Q: A lysine on one helix of the target, an endolysin, sits near a short strand and its flanking loops. How does a nanobody engage this site?
Target: PENLVVYNDGADQRAAEYLADRLACPTINNARKFDYSNVKNVYAVGGNKEQYTSYLTTLIAGSTRYTTMQAVLDYIKNLK
Starting nanobody: QVQLQESGGGLVQAGGSLRLSCAKSGRPFRLYEMGWFRQAPGKEREFVAAINWSSGSTNYADSVKGRFTILRDKGMNTAYLQMNSLEPEDTAVYYCAALVYDGSPHVLNYFWGQGTQVTVSS

Computed backbone of the complex, before any changes:
């Protein structure tokens, strides 16, 4: 797949879904085992880079769920 | 775009040393962190070492602690991985990774080198 948005359980699922909708791609919960090696762009929403696959390409995360959501919205706004 | 120029790999005898380097060029986006991952045949890619660009704080995989040292030269936007006491188990393709801010402190992008082969013979 071209794009995949990954999130951890809890508050960041909504932000992840918003980004995935904009990118027209699926989401996946990080707790689920998955082989990311064939995904061109792996976007993580929320948390820290150490929580995610080594195939991660982009992390969008603030210090709270609200700053994370704002960062996602800003990212979406700047996409062409 | 951001580009990573890697060098320093090769063939070495067990107990020997190699030094990898990785230089970031291209767009002048700020570096957050640089480091290395490696992948041996039939194995998953694994973390090796990373250095935070501003603080110089380092992090190492348990399998390489005490043998590998990561260093940075901020002026040259270059990281170095000094690999000492090499063992056959260190044989892998080593990939430089740079984590770079994307205009916002909340958005980080990974950029990857093409990889360099390190082979440790017994």
């Amino acid at each position: 797949p071209e794009n995949l948005v990954v999130y951890n359980d809890g508050a960041d699922q909504r932000a992840a879904e918003y980004l995935a909708d904009r990118l027209a791609c699926p989401t996946i919960n990080n707790a689920r085992k998955f082989d990311y090696s064939n995904v061109k762009n792996v976007y993580a929403v929320g948390g820290n880079k150490e929580q995610y696959t080594s195939y991660l390409t982009t992390l969008i995360a603030g210090s709270t769920r609200y700053t994370t959501m704002q960062a996602v919205l800003d990212y979406i706004k700047n996409l062409k | 775009q951001v580009q990573l120029q890697e060098s320093g790999g090769g063939l070495v005898q067990a107990g020997g040393s190699l030094r990898l380097s990785c230089a970031k060029s291209g767009r002048p986006f700020r570096l957050y962190e640089m480091g290395w991952f490696r992948q041996a045949p039939g194995k998953e890619r694994e973390f090796v070492a990373a250095i935070n660009w501003s603080s110089g704080s380092t992090n190492y995989a348990d399998s390489v602690k005490g043998r590998f040292t990561i260093l940075r030269d901020k002026g040259m936007n270059t990281a170095y991985l000094q690999m000492n006491s090499l063992e056959p188990e260190d044989t892998a393709v080593y990939y430089c990774a740079a984590l770079v801010y994307d205009g916002s402190p909340h958005v980080l992008n990974y950029f990857w080198g093409q990889g360099t082969q390190v082979t440790v013979s017994s």

A: All structures and binding outcomes here come from computer models, not measurements. Numbering is sequential along each chain, with no antibody scheme. The lysine is K49, which forms a salt bridge with the binder's E33 in CDR1. CDR3 residues 106 to 110 run along target residues 57 to 61, pairing backbone to backbone.

Q: Every substitution is in the binder, and the best design so far is the parent sequence. Claim: the E33R, L108K, N109D mutant binds better than the start. Agree or disagree?

A: Disagree; predicted binding is far worse, with no reliable placement on the target. Arginine puts a positive charge where E33 paired with target K49, and may repel it. Charges also replace L108, which rests on target L59, and N109, which hydrogen-bonds to target T58.

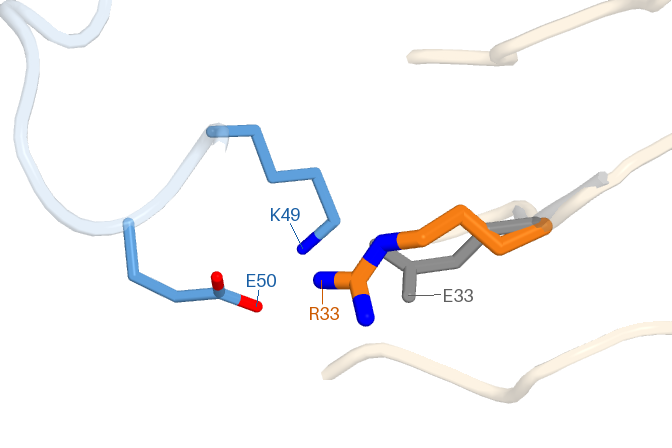
E33R overlaid on the parent pose near target K49 and E50, with the old side chain gray, the new one orange and target residues blue. Dashes in these pictures mark polar contacts in a single prediction; the text follows the consensus of the predictions, so the two can differ.

Q: With E33W, D102M and L108H, should we expect improvement?

A: No, expect a steep decline and an uncertain pose. Tryptophan cannot form the salt bridge, and histidine is more polar than the leucine against target L59. D102, in CDR3, only grazed target Y75.

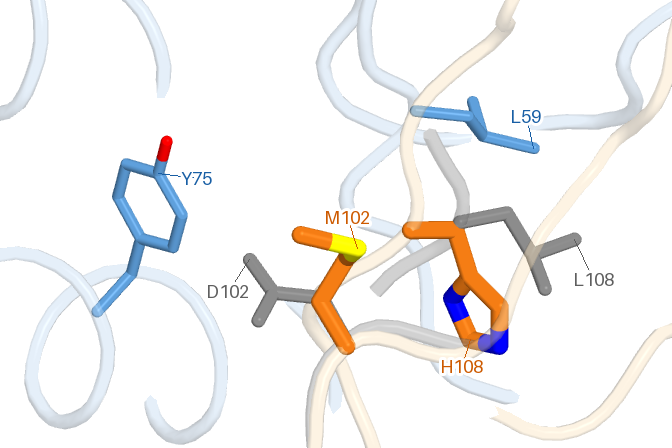
L108H and D102M overlaid on the parent pose, with target L59 and Y75.

Q: Summarise the consequence of L99M, L108F and Y110L.

A: Greatly reduced predicted binding, without a dependable pose. In the parent, CDR3's L99 meets target K49, and Y110 lies on target L56 and T57. All three replacements are hydrophobic, so greasiness alone seems insufficient.

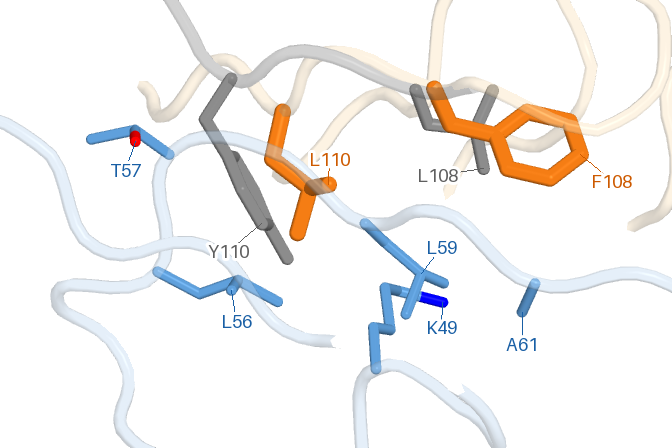
Y110L and L108F with target K49, L56, T57 and L59.

Q: Do Y32S, H106S and L108T impair binding?

A: Yes, severely in the prediction, which settles on no pose. Y32, in CDR1, only brushed target K49, but H106 covered target A61, G62 and A71. Small polar side chains at 106 and 108 probably bury too little surface.

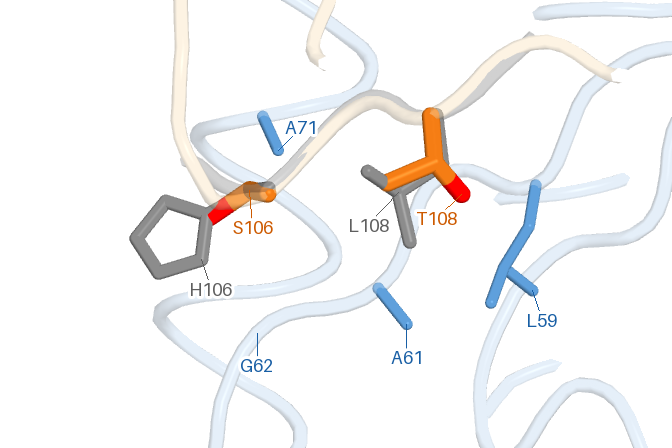
H106S and L108T with target L59, A61, G62 and A71.

Q: Do L99F and V107G make the binder stick better?

A: No, predicted binding is far worse and the pose unresolved. Phenylalanine adds bulk near target K49. Glycine removes the side chain nestled against target I60 and Y75, and may loosen the paired backbone.

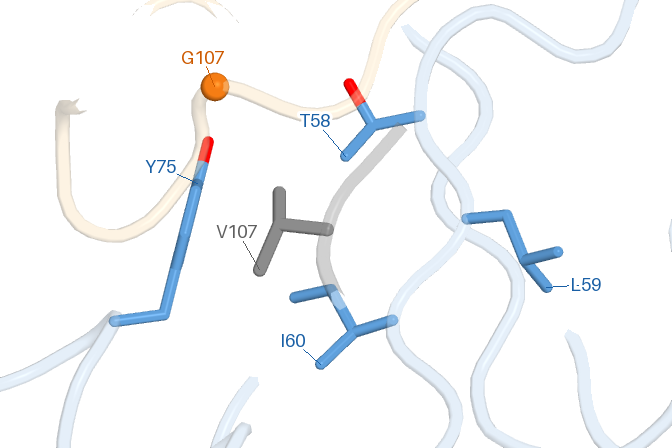
V107G overlaid on the parent pose, with target I60 and Y75.

Q: Do E33P, L108E and N109F weaken or strengthen the grip?

A: They are predicted to weaken it greatly, leaving no trustworthy pose. Proline forfeits the salt bridge, glutamate brings charge to the target's nonpolar L59, and phenylalanine has no polar group for target T58.

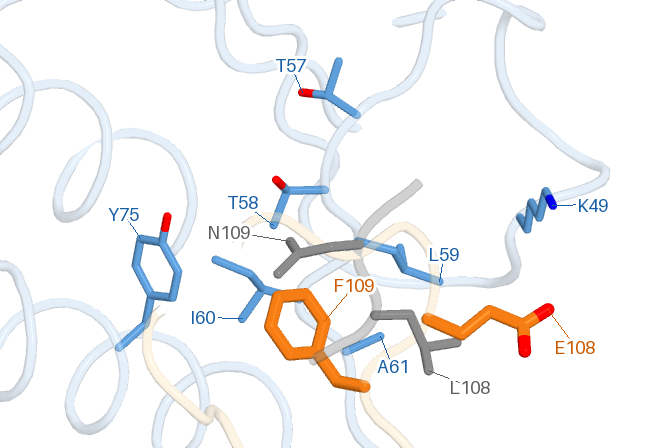
L108E and N109F with target T58, L59 and I60.

Q: Claim: H106F, V107L and Y110L improve on the parent. Agree?

A: Disagree; the mutant is predicted to be far worse and cannot be placed reliably. Phenylalanine lacks the histidine's hydrogen bond to the target A61 backbone, while the leucines reshape the surfaces facing target I60, Y75 and L56. Any of these could contribute.

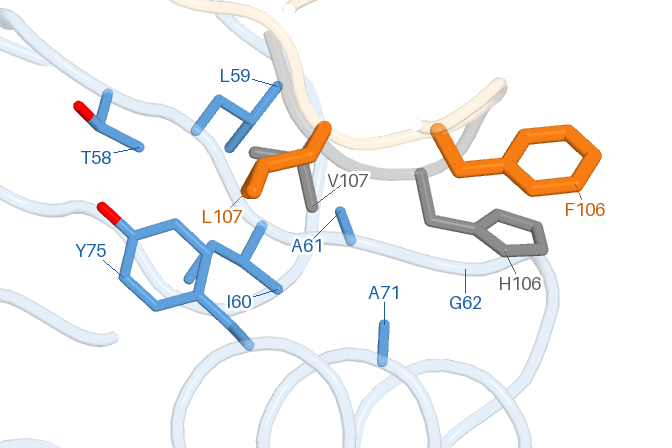
H106F and V107L overlaid on the parent pose, with target I60, A61, A71 and Y75.

Q: Should E33V, L108Y and Y110F help?

A: No, expect a large decline, with the pose in doubt. Position 110 loses only a hydroxyl, so the missing salt bridge or the larger ring at target L59 seems a likelier cause.

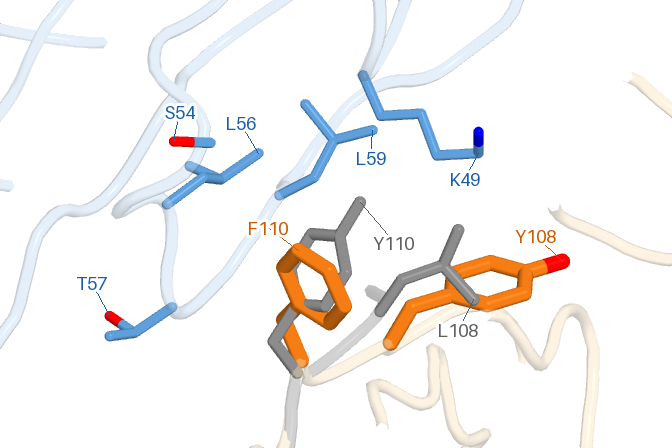
Y110F and L108Y overlaid on the parent pose, with target L56, T57 and L59.

Q: What follows from Y32R, E33I and H106L?

A: Sharply reduced predicted binding and no settled pose. CDR1 gains a positive charge and loses a negative one beside target K49, while leucine cannot make the histidine's side-chain hydrogen bond to target A61.

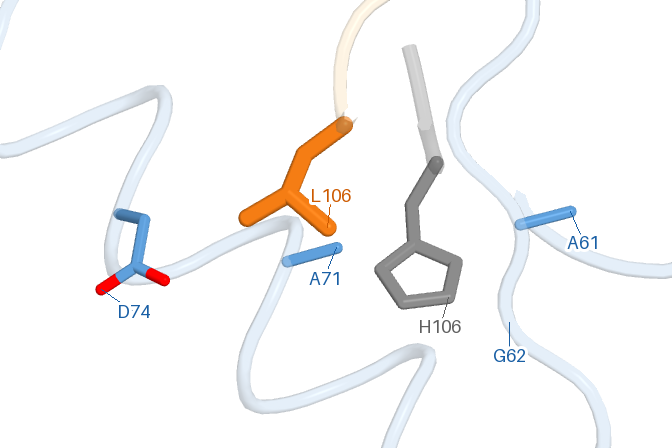
H106L overlaid on the parent pose, with target A61, G62 and A71.

Q: Do L99F, V107I and Y110R impair binding?

A: No, predicted binding improves greatly, and this becomes the parent sequence. R110 keeps the backbone pairing with target T57 and adds hydrogen bonds to the backbone of target S54 and L56, which may outweigh its proximity to the like-charged K49. F99 reaches target L56 and T57 as well as K49, and I107 keeps valine's contacts.

The pose shifts: Y32 now leans on target K49 and hydrogen-bonds to E50, while framework F37 and R45 lose their contacts with target S54 and Y55. No single substitution can be credited.

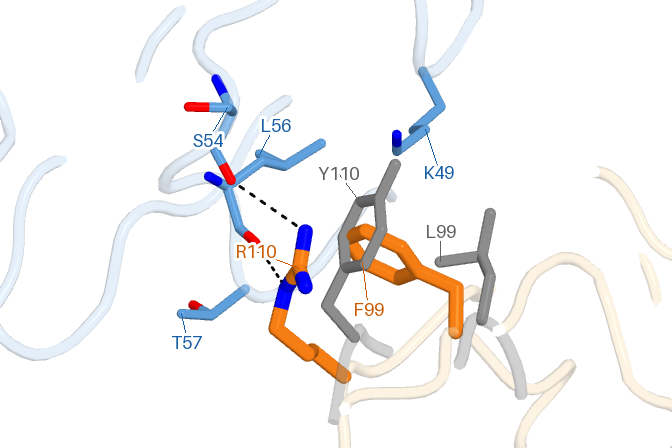
Y110R and L99F with target K49, S54, L56 and T57.

Q: Do E33W, I107F and N109T make it stick better?

A: No, predicted binding is far worse, with no credible pose. The salt bridge goes, a ring may crowd target I60 and Y75, and threonine may be too short to reach target T58.

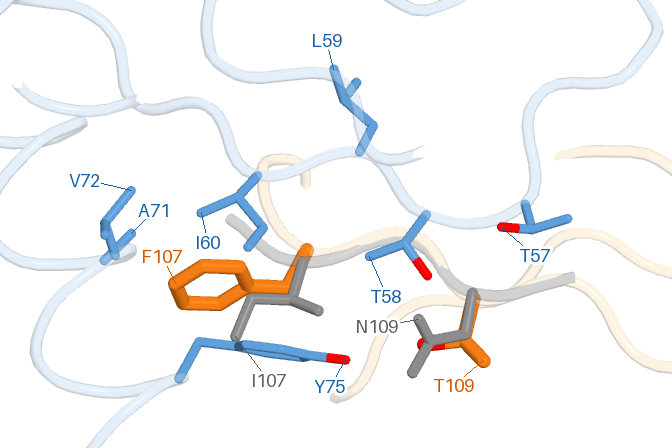
I107F and N109T overlaid on the parent pose, with target T58, I60 and Y75.

Q: Do D102V, H106V and I107Y weaken or strengthen the grip?

A: They weaken it greatly in the model. V106 holds target A61 by backbone pairing and contact, but loses the extra hydrogen bond, along with G62 and A71. Y107 still meets target I60 and Y75, L108 gains contact with target K49, and position 102 makes no lasting contact. The smaller footprint at 106 may contribute.

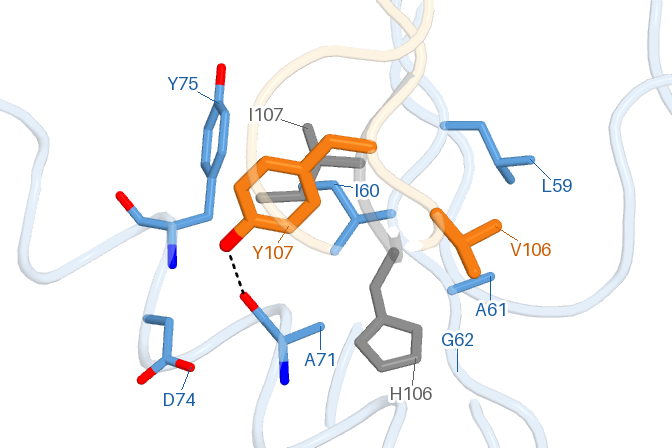
H106V and I107Y with target I60, A61, G62, A71 and Y75.

Q: Claim: S54G with F99L beats the parent. Agree?

A: Agree; predicted binding is far better, and both are carried forward. The contacts do not explain it. Binder position 54, in CDR2, has no stable target contact before or after, and the restored L99 meets only target K49, giving up L56 and T57. Glycine might ease the loop's conformation, or leucine leave R110 more room.

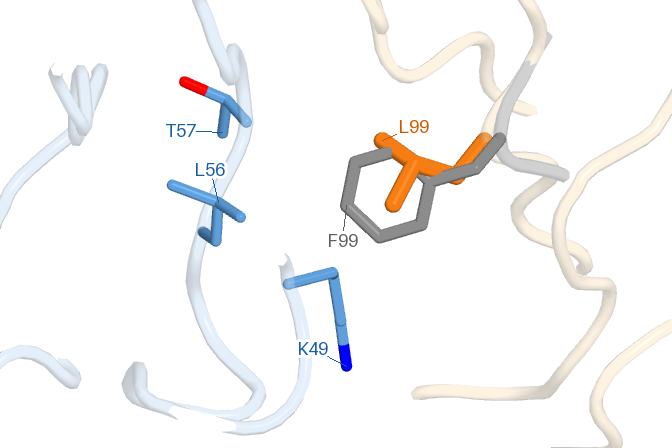
F99L with target K49, L56 and T57.

Q: With E33Y, L99Y and H106T, should we expect improvement?

A: No, expect a decline. Y33 trades the salt bridge for contact with target K49 and a hydrogen bond to E50. Y99 takes over R110's hydrogen bonds to the target S54 and L56 backbone, so these are exchanged rather than added. T106 loses touch with target G62.

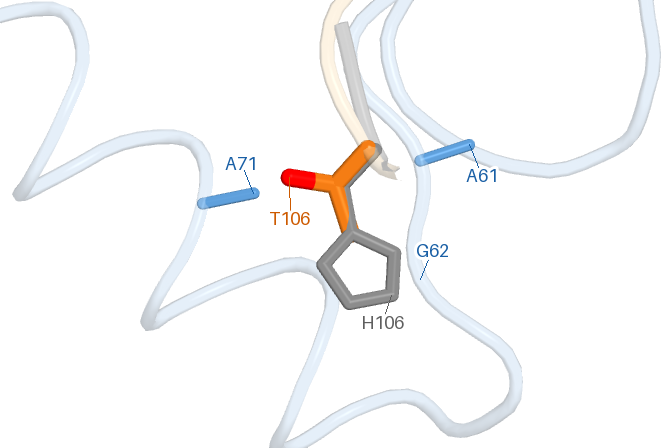
H106T with target A61, G62 and A71.

Q: Summarise H106N, I107Y and L108Y.

A: Much reduced predicted binding. N106 loses target G62, yet Y107 adds contact with target I60 and A71, including a hydrogen bond to the A71 backbone, and Y108 stays paired with target L59. The contacts hardly explain the drop; the rings may be too bulky.

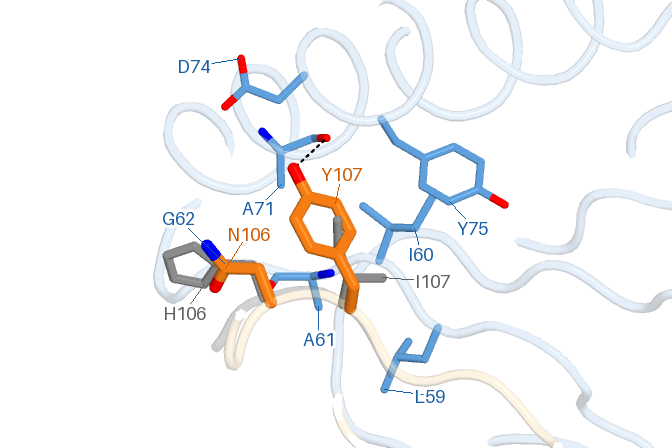
H106N and I107Y with target I60, A61, A71 and Y75.

Q: Do E33Q, N52G and R110F impair binding?

A: Yes, the prediction is far worse and the pose moves. Neutral Q33 only skims target K49, and G52 in CDR2 loses a faint contact with target E50. F110 touches target K49, L56, T57 and L59 but cannot make arginine's side-chain hydrogen bonds. Y32 and F37 lose their contacts too. The extra nonpolar contact apparently cannot compensate.

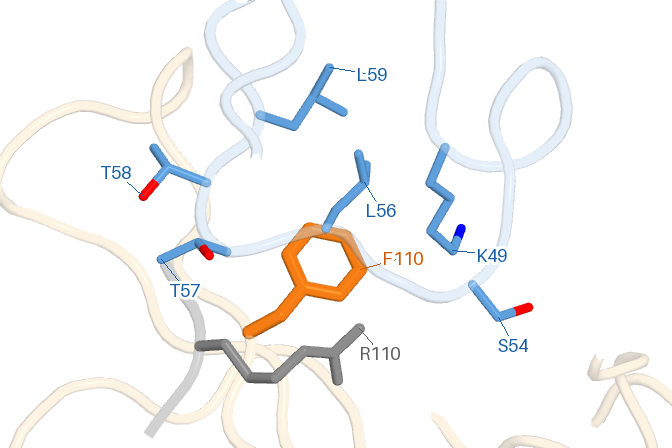
R110F with target K49, S54, L56, T57 and L59.

Q: Do L99I and R110L make it stick better?

A: No, predicted binding is far worse, with no dependable pose. Leucine cannot donate arginine's hydrogen bonds to the target S54 and L56 backbone, and isoleucine, beside target K49, cannot take them over.

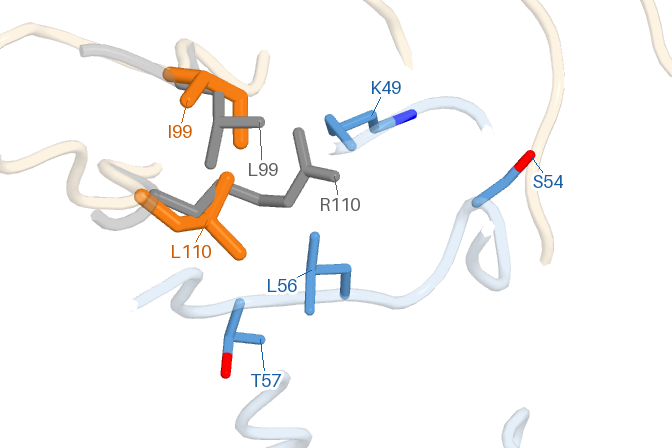
R110L and L99I overlaid on the parent pose, with target K49, S54 and L56.

Q: Do Y32D, L99Y and H106N weaken or strengthen the grip?

A: Neither; the predicted grip is about the same, and the parent stays. D32 loses the hydrogen bond to target E50 and only grazes K49, which E33 now lies against. Y99 again takes over R110's bonds to target S54 and L56. N106 retains target A61 and G62 but not A71, so histidine is replaceable in this combination.

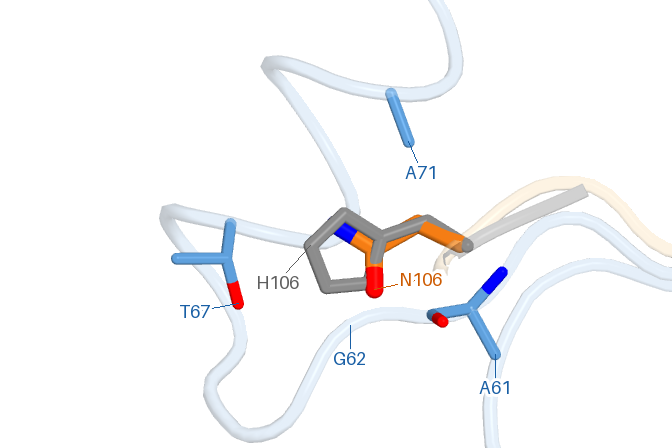
H106N with target A61, G62 and A71.

Q: Claim: Y32Q, H106D and I107Q give a better binder. Agree?

A: Disagree; it is predicted to be far worse, without a reliable pose. Q32 removes the ring against target K49, D106 puts charge by target A61 and G62, and Q107 offers target Y75 a polar neighbour. Since position 32 has tolerated change, the CDR3 pair is more suspect.

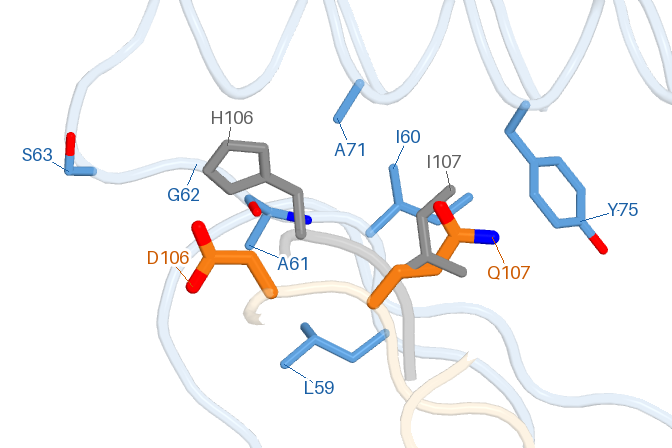
H106D and I107Q with target A61, G62, A71 and Y75.

Q: Which design is best overall?

A: The one carrying S54G, V107I and Y110R, predicted to bind far better than the start, with a confidently modelled interface.
Final sequence: QVQLQESGGGLVQAGGSLRLSCAKSGRPFRLYEMGWFRQAPGKEREFVAAINWGSGSTNYADSVKGRFTILRDKGMNTAYLQMNSLEPEDTAVYYCAALVYDGSPHILNRFWGQGTQVTVSS

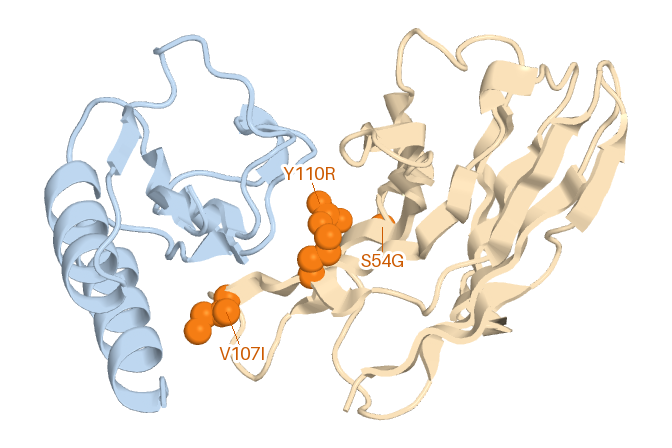
The final complex, target pale blue and binder pale orange, with side chains that differ from the start as orange spheres.

Q: What does this target want from a binder?

A: The predictions favor CDR3 backbone pairing from binder 106, 108 and 110 to target A61, L59 and T57. Along that stretch they favor histidine at 106, or possibly asparagine, a branched aliphatic residue at 107 against target Y75, leucine at 108, and asparagine at 109 for target T58. Arginine at 110 supplies hydrogen bonds to the target S54 and L56 backbone, a role tyrosine at 99 can assume.

Around target K49 they favor E33, supported by Y32 and L99. The best design also has G54 in CDR2, and its framework F37 and F47 rest on target Y55. Avoid losing the negative charge at 33, putting rings or glycine at 107, replacing L108, or making 110 purely hydrophobic. These substitutions all came in combinations, so each position's contribution remains an inference.